User: A leucine near the end of a helix lies in the middle of this site on the bacterial biofilm growth-associated repressor. How does my antibody Fv meet it?

Target: MIETESAAEMLKAFSHPTRLSILQELLAGPKCVTDLEELLPVRQANLSQHLCVLRNANLVDFAQEGALRCYYLARPRLVGDMLKLLGREEPVIKRSPAQLKADKQRLEKARQRQAGSNSQTQHSPCKSSST

Starting design: VH: QVQLQESGPGLVKPSQTLSLSCTVSGGSIDEYGYHWSWIRQYPGKGLEWIGYIVIDVLTRYNPSLKSRITISQHTSENQFSLKLNSVTVADTAVYYCARNRYSLSLGSYLDIWGQGTMVTVSS VL: QSVLTQPPSASGSPGQSVTISCTGTSSDIRRFYGVSWYQHHPGKAPKLIISEVNKRPSGVPDRFSGSKSGNTASLTVSGLQAEDEAEYYCSSTIYGPITVFGGGTKLTVL

Co-folded model of the target and the binder:
Amino acid sequence: MIETESAAEMLKAFSHPTRLSILQELLAGPKCVTDLEELLPVRQANLSQHLCVLRNANLVDFAQEGALRCYYLARPRLVGDMLKLLGREEPVIKRSPAQLKADKQRLEKARQRQAGSNSQTQHSPCKSSST
Amino acid sequence: QVQLQESGPGLVKPSQTLSLSCTVSGGSIDEYGYHWSWIRQYPGKGLEWIGYIVIDVLTRYNPSLKSRITISQHTSENQFSLKLNSVTVADTAVYYCARNRYSLSLGSYLDIWGQGTMVTVSS
Amino acid sequence: QSVLTQPPSASGSPGQSVTISCTGTSSDIRRFYGVSWYQHHPGKAPKLIISEVNKRPSGVPDRFSGSKSGNTASLTVSGLQAEDEAEYYCSSTIYGPITVFGGGTKLTVL
Repeated sequence: MIETESAAEMLKAFSHPTRLSILQELLAGPKCVTDLEELLPVRQANLSQHLCVLRNANLVDFAQEGALRCYYLARPRLVGDMLKLLGREEPVIKRSPAQLKADKQRLEKARQRQAGSNSQTQHSPCKSSST
Repeated sequence: QVQLQESGPGLVKPSQTLSLSCTVSGGSIDEYGYHWSWIRQYPGKGLEWIGYIVIDVLTRYNPSLKSRITISQHTSENQFSLKLNSVTVADTAVYYCARNRYSLSLGSYLDIWGQGTMVTVSS
Repeated sequence: QSVLTQPPSASGSPGQSVTISCTGTSSDIRRFYGVSWYQHHPGKAPKLIISEVNKRPSGVPDRFSGSKSGNTASLTVSGLQAEDEAEYYCSSTIYGPITVFGGGTKLTVL
């Protein structure tokens, strides 16, 4: 059970290639801002902006290391699990009009069998979505 | 206490794929804050880092080897593995698995090592 | 070729101190903060003896110490003992936490 508004706000923080790359690098351990500038193809001003977004979402925080800010994951399990899920390969399900027609016919036949059955246990098939 | 143990064939023919496994005991491979690494040592020479994996999300490979390396995590067996393609005699070495810990200031260090396994590449 | 340079050998008599250097020689070494040192006796697993420049893990004798000045890290072994005869490797990370090792130093106890 998720609170959709707060989840959407958090997902906005993930929703940028640079921020996903920052989060991936921080999985491998803390990094100071100068190291992130060297690892990522991002101008310094843009990097600071992205780190601010991630920090405001409580996904990263920093500690002062001399004159430099060194960032770490504030929620490493959440970030790690999200990146694992985003990295999964899952085939895109596509259905043809013929498949949709066949599914409708199977559903109608199952409803007719359920209506005509006299004592047998039956399961009504649920039609999966298409397109 | 956490212990690491390498396993795999000790002899591999040239042009084949070297496959090694590392079993983690006394801890979880899926624990955040650690990297799981492969290192090798040539006979009579120094240590060479091969690569590491972090929670099955991120891999880093030695650039000189990266075209031939695959490091994978097998969470259900609490193991991680190394595949090195197209081996030659130059790949003959003792192979170690190890656990990295990271520090705030950058980098990591290898706090727990396996005992090592000798792999010979020969016809 | 190694981006971390160590002398190939070092020696000392029992009870003396020996210092082994580790110098970054490549522009790819940006941060020399996380230098670690490993002791390797032949036929055994390498053992971490110094992490984070100067931190000694539990169980490592206090006669091992580390320091850093500029681009050079140092391992000092004081009160040298016969069992300290081993190979010693420094290690650090560079770009995209790529780990590198120095070439190693063979320490001989005379």

Advisor: That leucine, L27, lies against H:V54, H:I55 and H:V57 of CDR-H2. Farther out, H:D30 pairs with K84, H:R60 with E25, and L:R31 with D35. H: and L: mark the binder's heavy and light chains, target residues have no prefix, and numbering is sequential along each chain. All structures and outcomes here are computed predictions, not assay measurements.

User: What does H:V57Q do?

Advisor: It ranks far worse than the start. The valine sits against L27, L83 and K84, and a longer, polar glutamine probably suits that largely nonpolar patch poorly. The variant has no reliable predicted placement, so its contacts cannot be read.

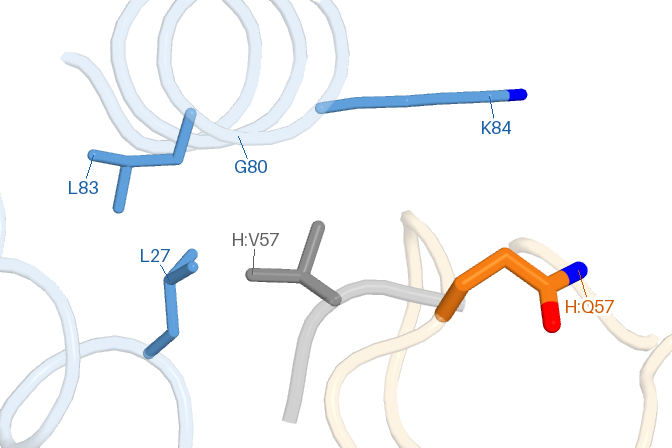
H:V57Q, with the old side chain in gray, the new one in orange, and target residues L27, G80, L83 and K84 in blue. Here and below, any dashes link polar atoms that lie close in one sampled model; the text goes by what most predictions agree on, which may be fewer bonds.

User: And H:L106Y with L:P97L?

Advisor: The ranking is about the same. H:Y106 loses the leucine's hold on P30, while L:L97 rests on L39 where proline only grazed K31. The loss and gain may cancel. The start remains the running best.

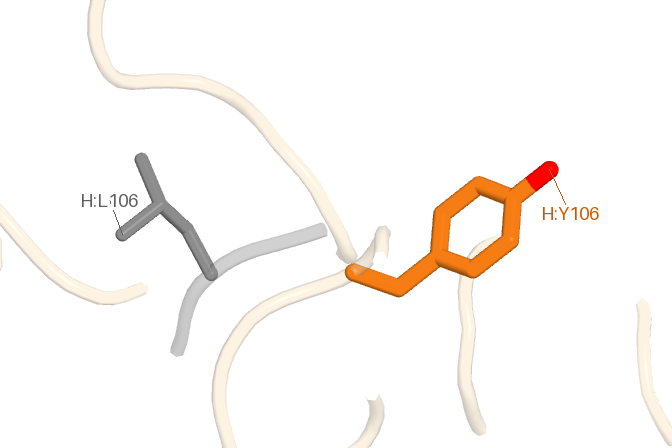
H:L106Y, with the old binder overlaid on the new pose and no target residue near enough to draw.

User: How about L:R30D with L:Y95K?

Advisor: This variant also ranks level with the start and is not kept. Neither L:R30 nor L:D30 steadily touches the target, and L:K95 lies against E38 as the tyrosine does, so the charge changes seem to add little.

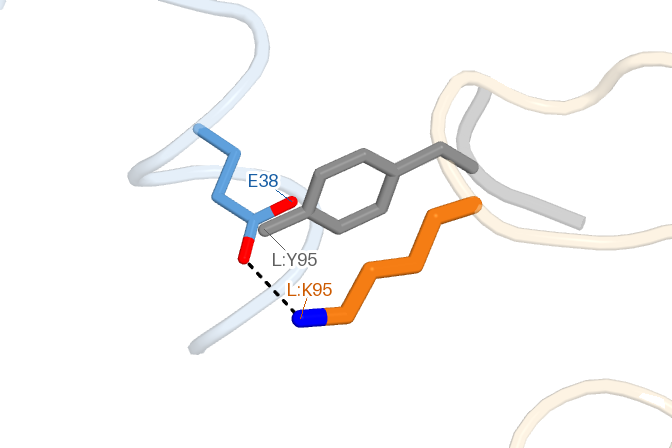
L:Y95K beside E38, with the old binder overlaid on the new pose.

User: What comes of H:L58I with H:L104P?

Advisor: The pair ranks worse. H:I58 sits closer to Q24, L27 and A28 than the leucine, but H:V54 comes off L27, and H:P104 gives up faint contact with P30 and E65. Either mutation could be responsible, perhaps by shifting its loop.

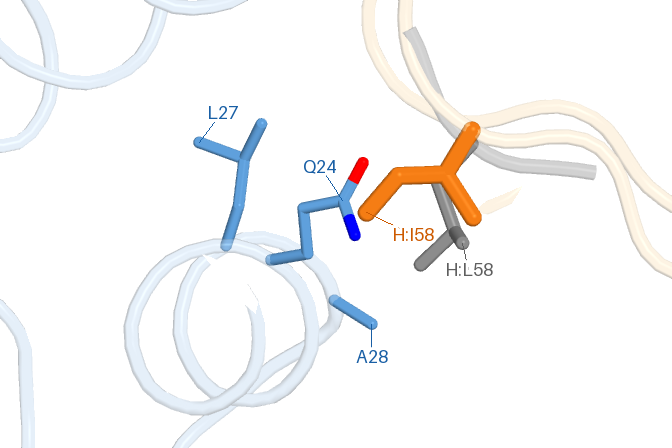
H:L58I with Q24, L27 and A28.

User: And H:Y32H with H:S103K?

Advisor: It ranks worse than the start. Histidine keeps R77 but lacks the tyrosine's contact with G80 and hydrogen bond to D81. H:K103, like serine, only brushes P30. Despite new contacts with Q24, E25 and L68, both H:V54 and H:I55 leave L27, which may be the greater cost.

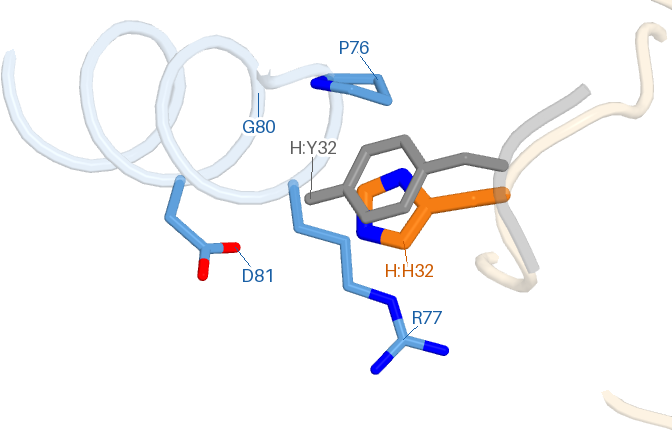
H:Y32H with P76, R77, G80 and D81.

User: What about H:Y102F with H:L104R?

Advisor: This variant ranks better and becomes the running best. Without its hydroxyl, the ring of H:F102 lies over A28 and G29 instead of G29 and P30; such small residues let a flat ring approach the backbone. H:R104 reaches Y72, where leucine only skimmed P30 and E65, and L:P97 gains A28. The credit cannot be divided between the mutations.

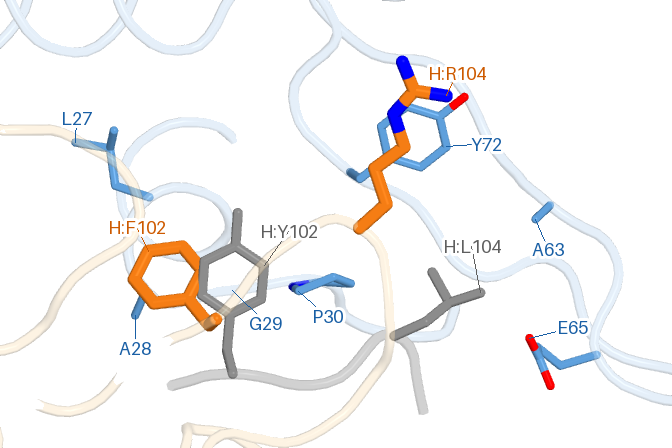
H:Y102F and H:L104R with A28, G29, P30, E65 and Y72.

User: What if H:I55M is added?

Advisor: It ranks better again and is carried forward. Isoleucine presses on L27, G80 and K84, whereas methionine only grazes these and R77. H:Y32 gains L27 and L:P97 trades A28 for L39, while H:R104 leaves Y72 and L:Y95 leaves L39. A flexible, unbranched side chain may let its neighbours settle, but the contacts do not clearly explain the gain.

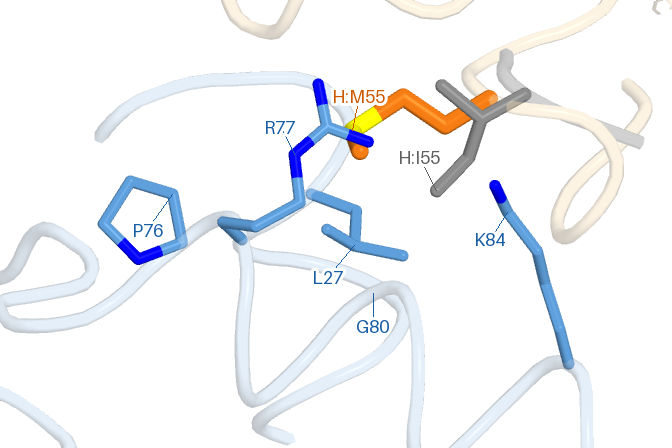
H:I55M with L27, P76, R77, G80 and K84.

User: How does H:M55L with H:F102Y fare?

Advisor: It ranks far worse than the running best. H:L55 rests on L27, and the restored tyrosine adds P30 to A28 and G29. H:Y32 gains hydrogen bonds to the backbone of L26 and L73, but H:D30 loses its salt bridge to K84 and H:L106 leaves C32. Those losses may outweigh the gains, though neither mutation is isolated.

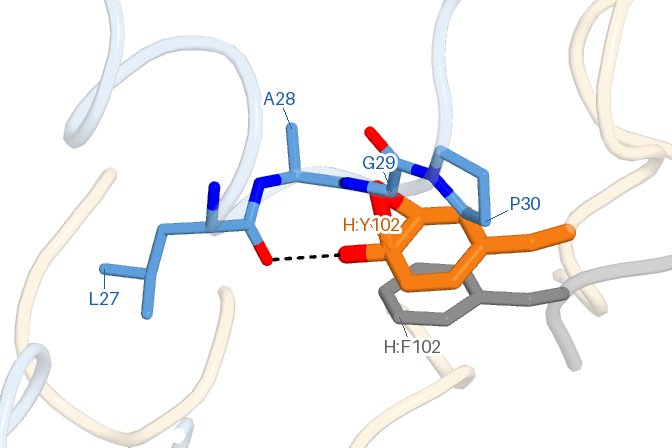
H:F102Y with L27, A28, G29 and P30.

User: And L:Y95S with L:P97D?

Advisor: Together they rank better, and both join the running best. L:S95 hydrogen-bonds to E38, which the tyrosine merely leaned on. L:D97 exchanges proline's contact with L39 for a place against K31 and a salt bridge to it. Polar partners plausibly suit this charged edge, though either mutation might supply most of the benefit.

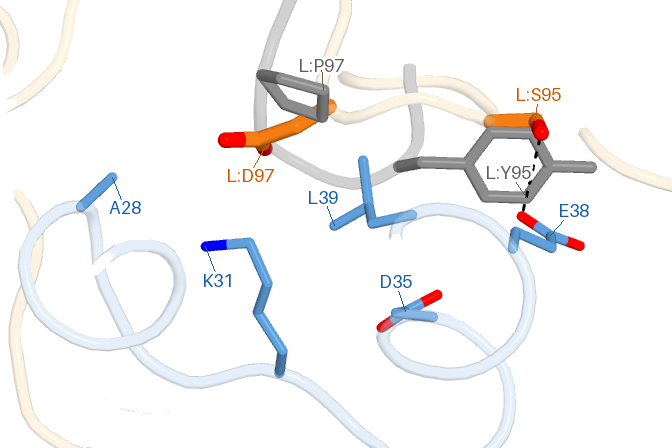
L:P97D and L:Y95S with K31, D35, E38 and L39.

User: What happens with H:L58G and L:D97E?

Advisor: The variant ranks worse. Glutamate touches K31 and L39 but forms no salt bridge, suggesting that length matters as well as charge. Of the leucine's light contacts with Q24, E25 and A28, glycine retains only Q24. It may also loosen CDR-H2, since H:V54 and H:V57 both lose L27.

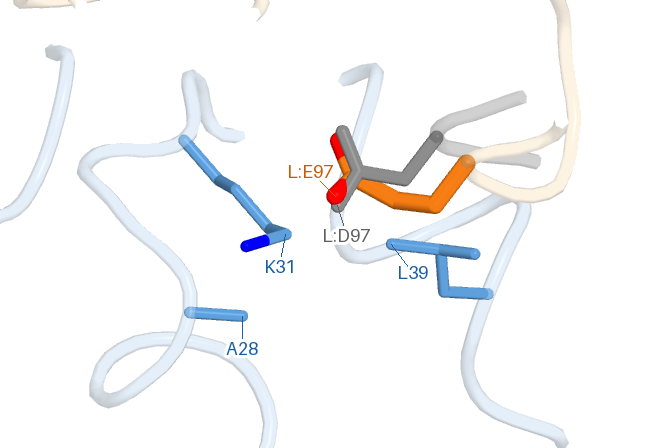
L:D97E with A28, K31 and L39.

User: How about H:Y32F with L:R31H?

Advisor: The ranking hardly moves, so neither is kept. H:F32 retains the tyrosine's current contacts, L27 and P76, and adds L73. L:H31 hydrogen-bonds to D35 in place of arginine's salt bridges to D35 and E38. Both mutations may be tolerated, or their effects may offset each other.

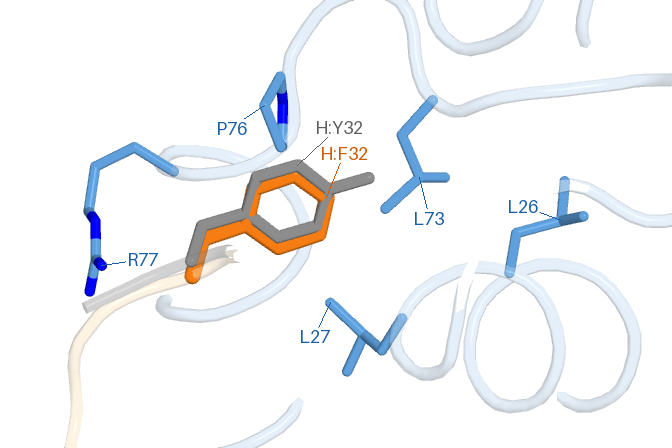
H:Y32F with L26, L27, L73, P76 and R77.

User: And H:D56N alone?

Advisor: It ranks about even with the running best, which stands. Neither side chain has lasting contact with the target, probably why removing the charge matters little.

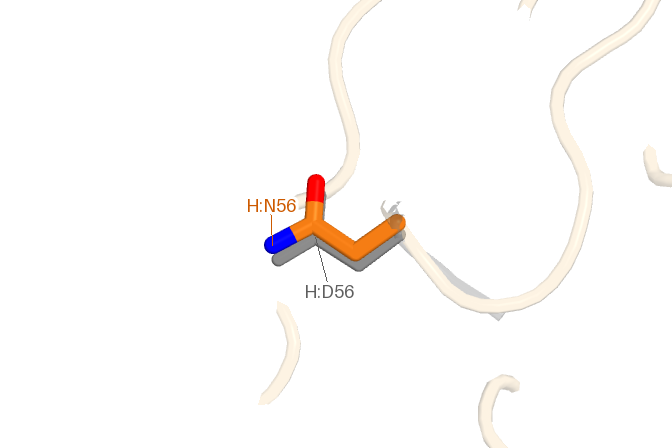
H:D56N, with no target residue near enough to draw.

User: What do H:L106F and L:G96I do?

Advisor: They rank worse. H:L106 spans P30, C32 and C70, but the bulkier phenylalanine meets only P30. L:I96 settles on L39, where glycine just brushed E38 and L39, and neighbouring L:D97 stops packing against K31. A poorly fitting ring or a stiffer CDR-L3 could each account for the drop.

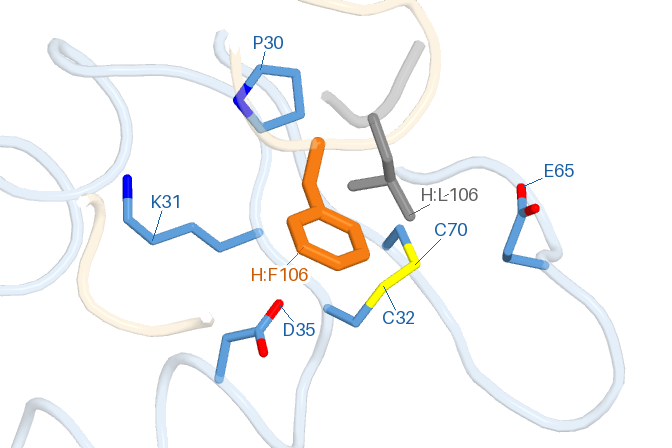
H:L106F with P30, K31, C32 and C70.

User: And L:R31Y?

Advisor: Its rank is essentially unchanged, and arginine stays. Tyrosine lies against D35 and E38 and hydrogen-bonds to E38, apparently making up for the salt bridges lost to both.

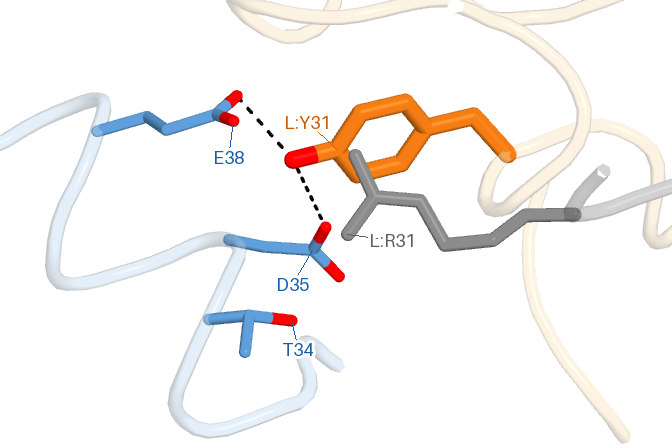
L:R31Y with T34, D35 and E38.

User: Which design is best overall?

Advisor: The one carrying H:I55M, H:Y102F, H:L104R, L:Y95S and L:P97D. It ranks far better than the start, and its interface is predicted with confidence.

Final design: VH: QVQLQESGPGLVKPSQTLSLSCTVSGGSIDEYGYHWSWIRQYPGKGLEWIGYIVMDVLTRYNPSLKSRITISQHTSENQFSLKLNSVTVADTAVYYCARNRFSRSLGSYLDIWGQGTMVTVSS VL: QSVLTQPPSASGSPGQSVTISCTGTSSDIRRFYGVSWYQHHPGKAPKLIISEVNKRPSGVPDRFSGSKSGNTASLTVSGLQAEDEAEYYCSSTISGDITVFGGGTKLTVL

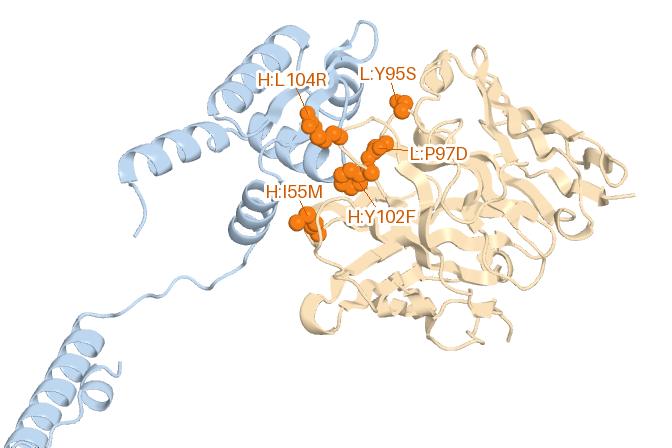
The whole final complex, with the target in pale blue, the binder in pale orange, and side chains that differ from the start as orange spheres.

User: So what does this target want from a binder?

Advisor: The predictions favor a nonpolar cover over L27 and A28, built from H:V54, H:V57, a flexible H:M55 and the rings of H:Y32, H:Y52 and H:F102, with H:H35 hydrogen-bonding to the A28 backbone. Beside it, aliphatic H:L106 fits against P30, C32 and C70; aromatic replacements make less contact there.

Around that centre they favor matched polar partners: H:D30 for K84, H:R60 for E25, L:S95 for E38 and the short acid L:D97 for K31. L:R31 serves D35 and E38, though tyrosine does about as well.

They argue against glutamine in place of H:V57 and, less certainly because the mutations come in pairs, against replacing H:M55, H:L58 or H:F102, or lengthening L:D97. Watch the whole interface: several variants that rank worse gain a local contact while CDR-H2 residues slip off L27.